# Tuning a minibinder against a Pseudoalteromonas acyl carrier protein

The starting design is a 93-residue minibinder that sets two helices, a loop and a strand against its target, an acyl carrier protein from Pseudoalteromonas. Every structure and outcome here is a computational prediction, and none has been confirmed by experiment.

Target sequence: MLDSTFENVSTKLCQFIAQSYLDDEEQILPNTPIIKLNILDSASIFDVVEFIHREFSVRLPVLEIHPDNFNSVQVLSELVYRQFSKEVEQ

Starting binder: SRKAIEKVLKKMSRYYDAEVEVIEELPSDNPNIDRYKAKMIPKDGSEPLILYITLLGRLGAEVYDELYEKEKKIQKEALKNMSKNEVYLILVN

This is the structural model for those sequences.
């Protein structure tokens, strides 16, 4: 069920964030500093969290909702992947 | 500001399906830092959480980084004394 590659998670997050908060032609990369560049704030972070739940069936605990986990799509994708591992382990 | 935190709590309330409200404004010596105590009451009957929230404003990348690193140290110290029903959150505006 969660056989999606890490790259698939990363690609979909980059697309969602760019489509949601940037102009139509603009893109972000996995290493783009999305918090530092003011692409996301805490309110928009919850839009991303909702997308993650809808797209990947991962529900992030409230303790994980902080700027360090949203510094870049790379970091955020690692968090999402860790949640997949926890669900498989149980 | 109060408007900023209420915007975030409204989204948090929707995502976690819970009532989330500010119950106290806490002191802050820095105009770029707001602090709140809030309560999260899940609608499914799960145990309520007390949320200690620091909301950071942004003046520029260097000032933000310095404030965030300092607040992470404060958060780490606070967590040593918090119960399992208390959470310390650092948010950005």
């Amino acid at each position: 069920m969660l056989d999606s590659t890490f790259e698939n998670v990363s690609t979909k997050l980059c697309q969602f964030i760019a489509q949601s908060y940037l102009d139509d032609e603009e893109q972000i990369l996995p290493n783009t500093p999305i918090i530092k560049l003011n692409i996301l704030d805490s309110a928009s972070i919850f839009d991303v969290v909702e997308f993650i739940h809808r797209e990947f069936s991962v529900r992030l605990p409230v303790l994980e909702i902080h700027p360090d986990n949203f510094n870049s799509v790379q970091v955020l994708s690692e968090l999402v992947y860790r949640q997949f591992s926890k669900e498989v382990e149980q | 500001s109060r408007k900023a935190i209420e915007k975030v709590l409204k989204k948090m309330s929707r995502y976690y399906d819970a009532e989330v409200e500010v119950i106290e404004e806490l002191p802050s010596d820095n105009p770029n830092i707001d602090r709140y105590k809030a309560k999260m009451i899940p609608k499914d009957g799960s145990e309520p959480l007390i949320l200690y929230i620091t909301l950071l404003g942004r003046l520029g990348a260097e000032v933000y980084d310095e404030l965030y690193e300092k607040e992470k140290k404060i958060q780490k110290e606070a967590l040593k004394n918090m119960s399992k029903n208390e959470v310390y959150l650092i948010l950005v505006n």

The binder's first helix gathers Val8, Lys11, Met12 and Tyr15 around target Phe46, while binder Tyr16 hydrogen-bonds to a neighbouring target loop. The second helix brings Tyr68 and Lys72 to target Asp68. In the fourth strand, binder Val92 pairs its backbone with that of target Ser42.

Each round makes one edit to the incumbent, the best design so far, and is judged against it.

## Round 1: Tyr68Arg

Tyr68Arg, in the binder's second helix, is predicted to be harmless. The tyrosine rests against target Pro67 and Asp68 and hydrogen-bonds to the aspartate's side chain and backbone. Arginine trades these contacts for a salt bridge to the same aspartate, and binder Lys72 settles against it too. Charge pairing may make up for the missing ring, but a tie does not displace the incumbent.

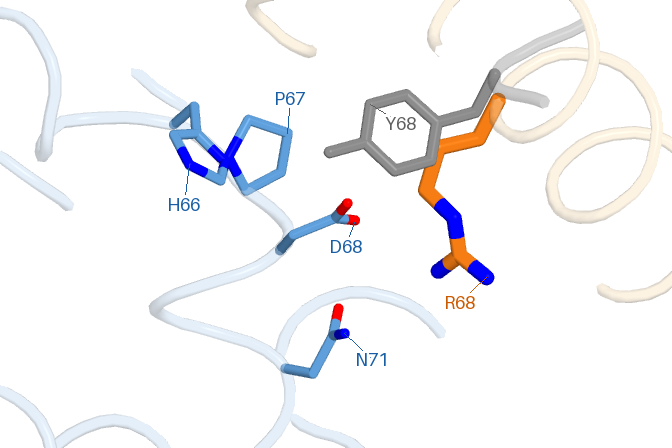
Tyr68Arg is shown with the old side chain in gray, the new one in orange, and target His66, Pro67, Asp68 and Asn71 in blue. Only one of the repeated predictions is pictured each time, with dashes for its possible hydrogen bonds; a bond that most other predictions lack is treated as absent in the text.

## Round 2: Asn93Arg

The prediction for Asn93Arg, at the binder's C-terminus, is neutral. Asparagine only grazes target Asp41, and arginine does the same, while binder Val8 loses contact with target Phe46. Placing a positive charge near an acid does not guarantee a salt bridge. The edit is dropped.

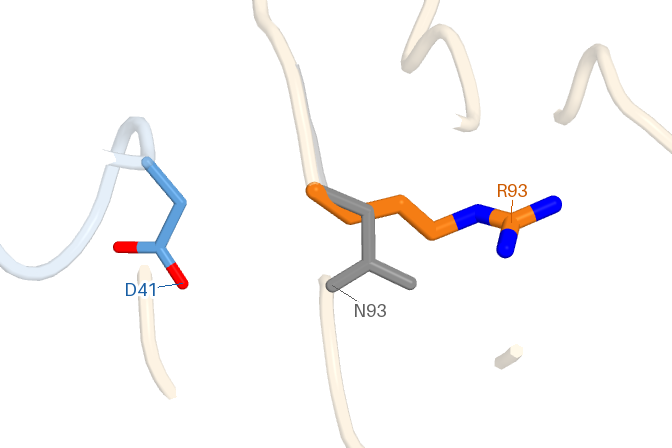
Asn93Arg is shown beside target Asp41.

## Round 3: Tyr16Glu

Tyr16Glu, in the binder's first helix, is predicted to be very harmful and is discarded. The tyrosine lies against target Val62 and hydrogen-bonds to the backbone of target Leu60 and Val62. With glutamate, the binder can no longer be placed reliably, so its new contacts are unknown. Glutamate has neither the ring nor the hydroxyl donor, and its charge probably suits this acidic target poorly.

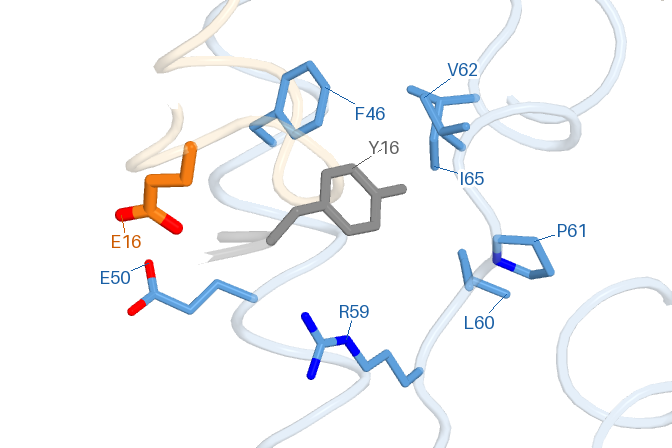
Tyr16Glu is laid onto the incumbent's pose, near target Leu60, Pro61 and Val62.

## Round 4: Tyr16Asn

Tyr16Asn is also expected to do great harm, and the incumbent stays. Again no dependable binding pose emerges. Asparagine is uncharged and can donate hydrogen bonds, so charge alone cannot explain both results. The position more likely needs tyrosine's reach to the target backbone, together with a ring to cover target Val62.

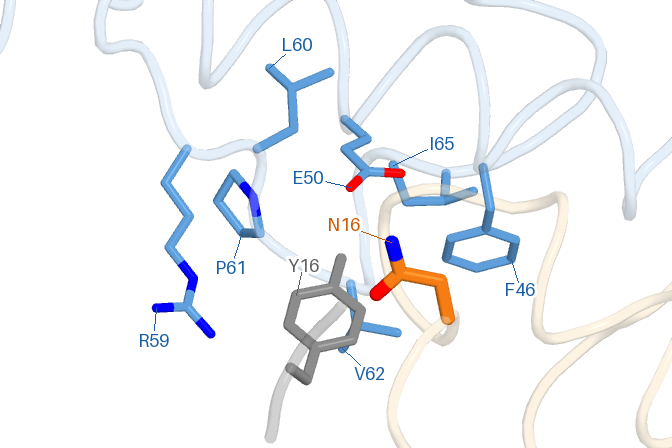
Tyr16Asn is overlaid on the incumbent's pose, with target Arg59, Leu60 and Val62 among the residues drawn.

## Round 5: Lys11Arg

Lys11Arg, also in the first helix, comes out as harmless in the prediction. Both side chains lie along target Ala43 and Phe46 and form a salt bridge with target Asp47. Arginine adds a hydrogen bond to the Ala43 backbone, to no evident benefit. A long stem with a positive tip seems sufficient, and lysine is retained.

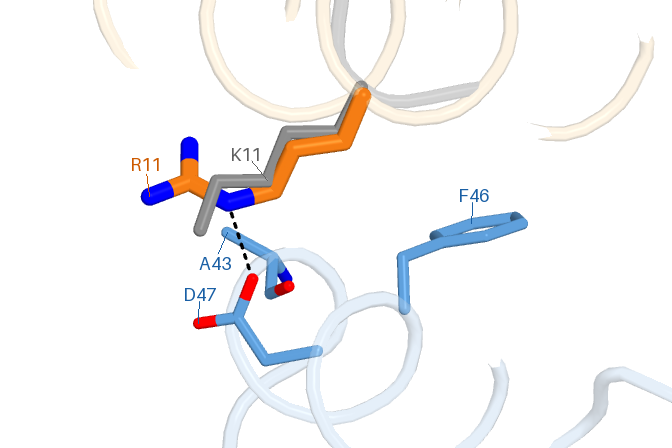
Lys11Arg is shown with target Ala43, Phe46 and Asp47.

## Round 6: Leu91Ile

Leu91Ile, in the binder's fourth strand, is predicted to be harmful. Leucine sits against target Ser42, whereas isoleucine hardly reaches it, and binder Val8 loses its contact with target Ala43. The two side chains are isomers, so shape is the likely cause: isoleucine branches closer to the backbone and carries less bulk outward. The incumbent stands.

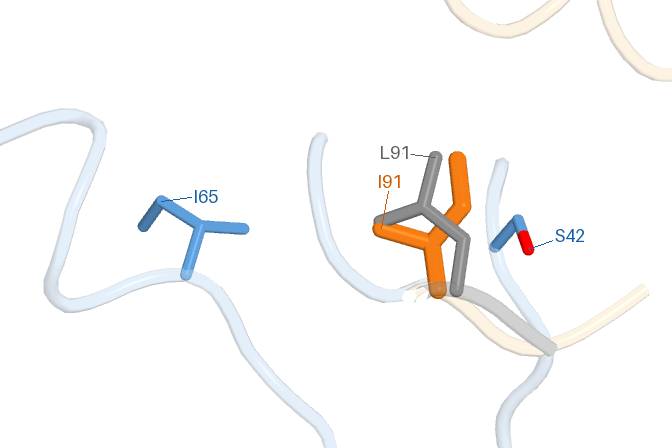
Leu91Ile appears alongside target Ser42 and Ile65.

## Round 7: Lys72Arg

Neither help nor harm is predicted from Lys72Arg, in the second helix. The salt bridge to target Asp68 survives, and binder Val92 gains a contact with target Ser42. Either positive residue appears to serve the aspartate, so the edit is not carried forward.

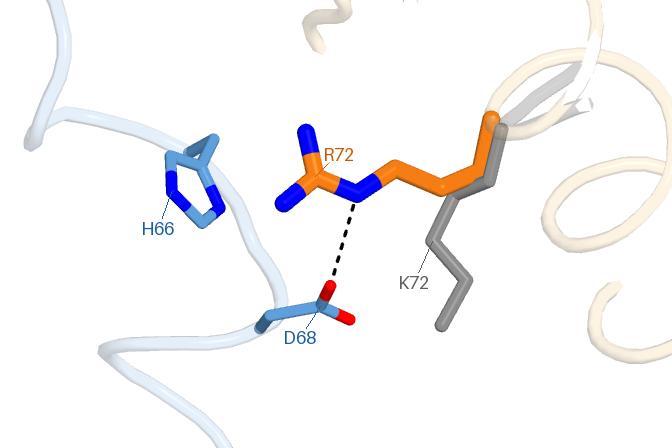
Lys72Arg is shown near target His66 and Asp68.

## Round 8: Leu49Asn

Leu49Asn, in the binder's third strand, is computed to be harmless. Leucine just brushes target Val62, and asparagine makes no lasting contact with the target. So marginal a contact probably contributes little, which would explain why a polar replacement is tolerated. The incumbent is unchanged.

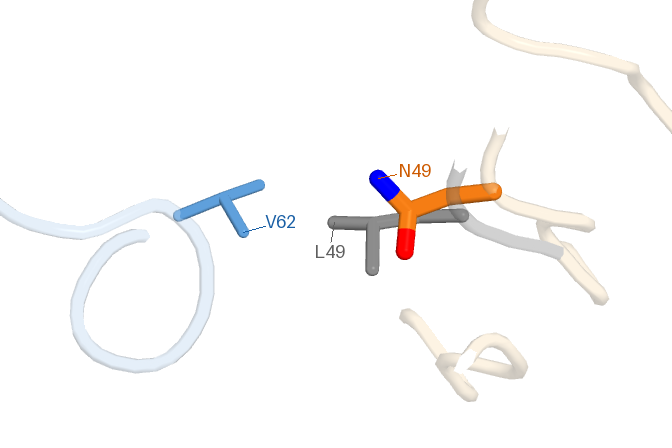
Leu49Asn is drawn with target Val62.

## Round 9: Tyr15Lys

Severe harm is predicted for Tyr15Lys, in the first helix, and the edit is rejected. The tyrosine nestles among target Phe46, Val49, Glu50, His53 and Arg59, and its backbone hydrogen-bonds to that arginine. The lysine variant yields no trustworthy pose. Although lysine could in principle pair with Glu50, a thin, flexible chain is probably a poor substitute for a broad ring here.

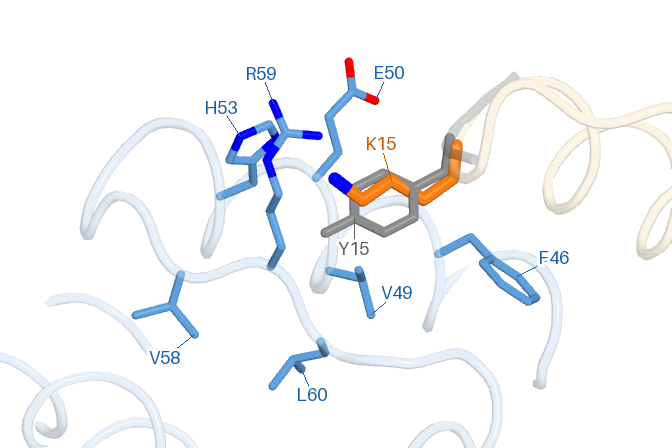
Tyr15Lys is shown among target Phe46, Val49, Glu50, His53 and Arg59.

## Round 10: Met12Gln

Met12Gln, one turn earlier in that helix, is predicted to be strongly harmful. Methionine presses against target Phe46, and with glutamine the binder's placement becomes uncertain. Since the side chains are similar in length, the likely problem is a polar amide where the target presents a nonpolar ring. Methionine stays.

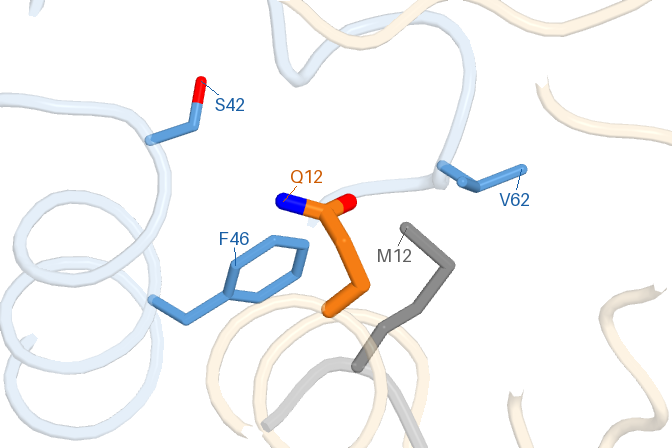
Met12Gln is superimposed on the incumbent's pose, beside target Ser42, Phe46 and Val62.

## Round 11: Arg14Lys

Arg14Lys, in the first helix, is expected to be harmless. Arginine forms a salt bridge with target Glu50, while lysine holds no consistent target contact. The bridge thus looks dispensable, perhaps because water can satisfy both charges about as well. With nothing gained, the incumbent remains.

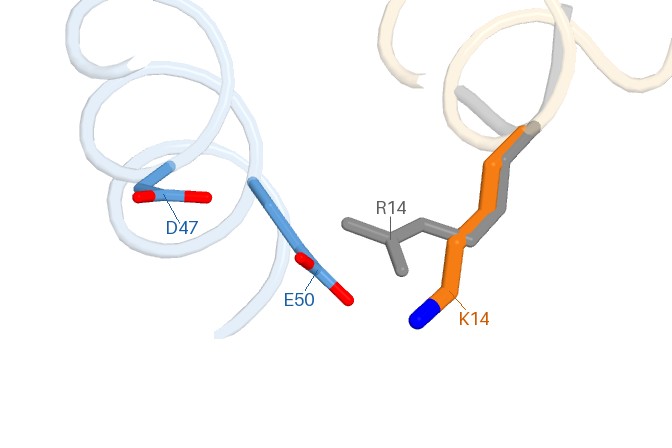
Arg14Lys is shown with target Asp47 and Glu50.

## Round 12: Tyr68Val

Tyr68Val, in the second helix, has a neutral predicted effect and is set aside. Valine gives up the tyrosine's hydrogen bonds and its contact with target Pro67, and only skims target Asp68. Binder Lys72 meanwhile picks up a contact with target His66. With both arginine and valine tolerated, this tyrosine seems less important than its contacts suggest.

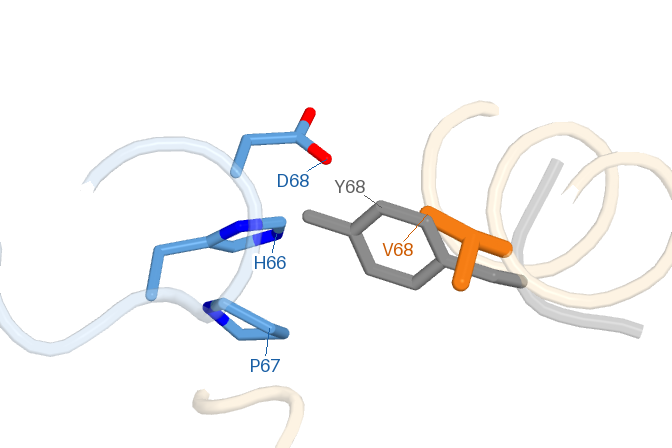
Tyr68Val appears next to target His66, Pro67 and Asp68.

## Round 13: Val92Phe

Val92Phe, in the fourth strand, is predicted to be helpful, and the variant becomes the incumbent. Phenylalanine keeps valine's contacts with target Asp41 and Pro67, as well as the hydrogen bonds from its backbone to target Ser42. Its ring also reaches target Ile35, Leu40 and Ile45. The gain plausibly comes from filling a hydrophobic recess that valine is too short to occupy.

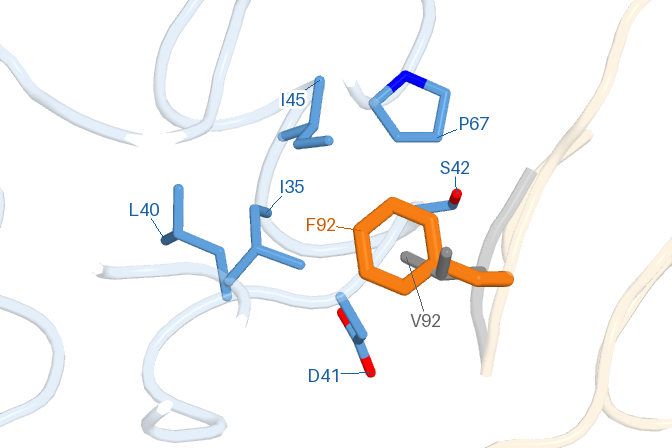
Val92Phe is shown among target Ile35, Leu40, Asp41, Ser42, Ile45 and Pro67.

## Round 14: Phe92Trp

Against the new incumbent, Phe92Trp is computed to be harmless. Tryptophan keeps most of phenylalanine's contacts, leans on target Ser42 and His66, and hydrogen-bonds to the backbone of target Leu40 instead of packing against that residue. However, binder Arg58 loses its hydrogen bonds to the backbone of target Ile35 and Leu40, along with its packing against target Asn38. Gains and losses may cancel, and phenylalanine is kept.

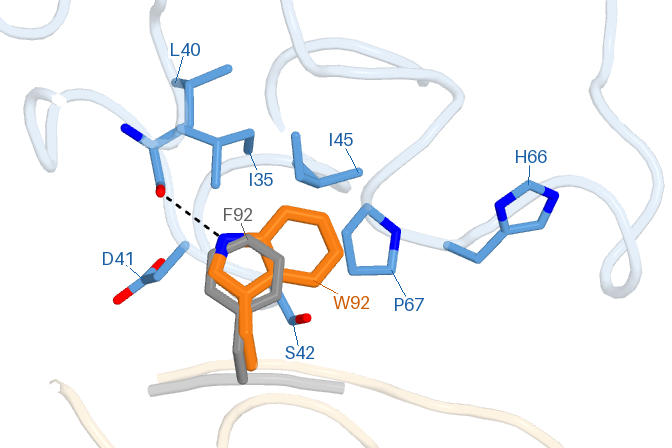
Phe92Trp is drawn with target residues including Ile35, Leu40, Ile45 and His66.

## Round 15: Gly57Ala

Gly57Ala, in the binder's third strand, is predicted to help and joins Phe92 in the incumbent. Neither glycine nor alanine keeps a stable contact with the target, so the contacts do not explain the result. One possibility is that alanine, which restricts backbone motion, steadies the adjoining loop that carries binder Arg58.

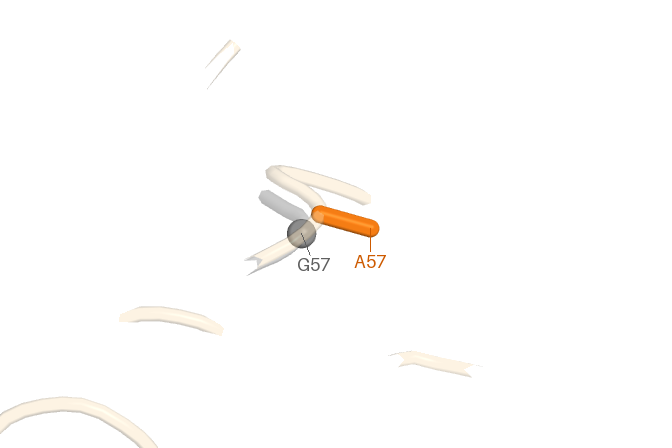
Gly57Ala is shown with no target residue close enough to be drawn.

## Round 16: Leu91Phe

A helpful effect is predicted for Leu91Phe, in the fourth strand, and the edit is carried forward. The ring keeps leucine's contact with target Ser42 and extends to target Phe46. Elsewhere, binder Met12 meets target Val62, and binder Tyr68 rests against and hydrogen-bonds to target His66, although binder Tyr16 stops packing against target Pro61. Taken with the isoleucine result, this suggests that position 91 rewards nonpolar bulk that projects well away from the strand.

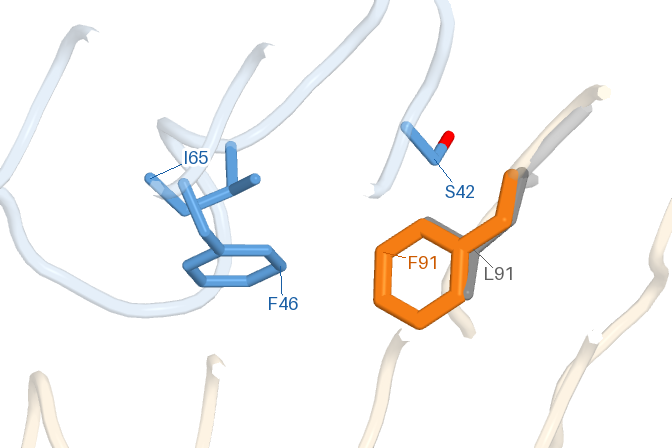
Leu91Phe is shown beside target Ser42, Phe46 and Ile65.

## Round 17: Tyr64Ala

Tyr64Ala, in the second helix, is predicted to be very harmful and is not kept. In the incumbent, the tyrosine makes only glancing contact with target Ile35 and Pro67, and alanine makes none that persists. That small loss hardly explains so large an effect.

The changes spread farther, however. Binder Val8 loses target Ala43 and Phe46, and binder Met12 loses target Val62, while binder Tyr15 and Phe91 gain target His53 and Ile65, respectively. The tyrosine may therefore support the binder's own fold or the way it sits on the target.

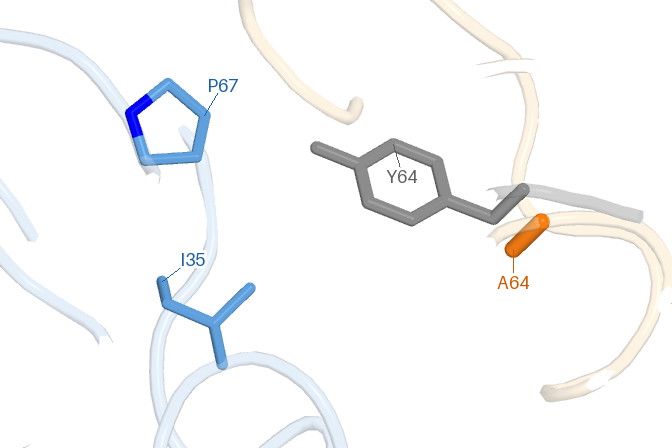
Tyr64Ala is shown near target Ile35 and Pro67.

## The resulting design

The best design is the incumbent from round 16, which carries Gly57Ala, Leu91Phe and Val92Phe. It is predicted to be far better than the starting design, and its interface is modelled with confidence.

Final binder: SRKAIEKVLKKMSRYYDAEVEVIEELPSDNPNIDRYKAKMIPKDGSEPLILYITLLARLGAEVYDELYEKEKKIQKEALKNMSKNEVYLIFFN

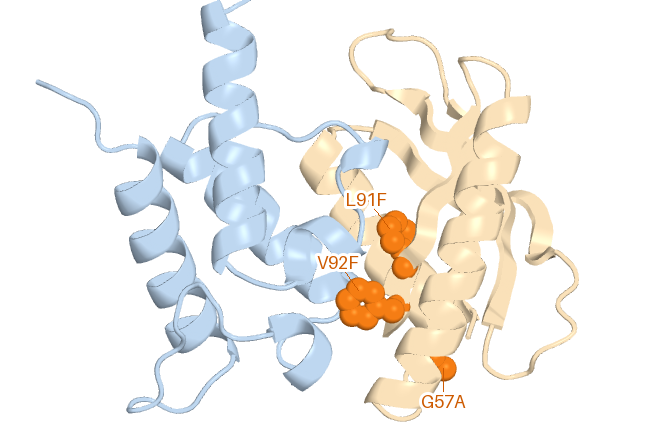
The whole final complex is shown with the target in pale blue, the binder in pale orange, and the side chains that differ from the start as orange spheres.

## What this target wants from a binder

The predictions favor aromatic and nonpolar side chains around target Phe46 and the loop containing target Val62. On the binder, that means a hydrophobic Met12, a broad ring at Tyr15, and a ring with a far-reaching hydrogen-bond donor at Tyr16. They also favor phenylalanine at binder position 91, reaching target Phe46, and an aromatic residue at 92, reaching target Ile35 and Ile45 while its backbone pairs with target Ser42. Phenylalanine is enough there, as tryptophan brings no further gain. Binder Ala57 and Tyr64 are preferred despite little or no direct contact.

The charged contacts look more forgiving. Lysine and arginine serve alike at binder positions 11 and 72, the salt bridge from 14 can be lost, and 68 accepts quite different side chains. The changes to avoid, according to the predictions, are polar or charged replacements like those tried at binder positions 12, 15 and 16, isoleucine at 91, and trimming Tyr64 to alanine.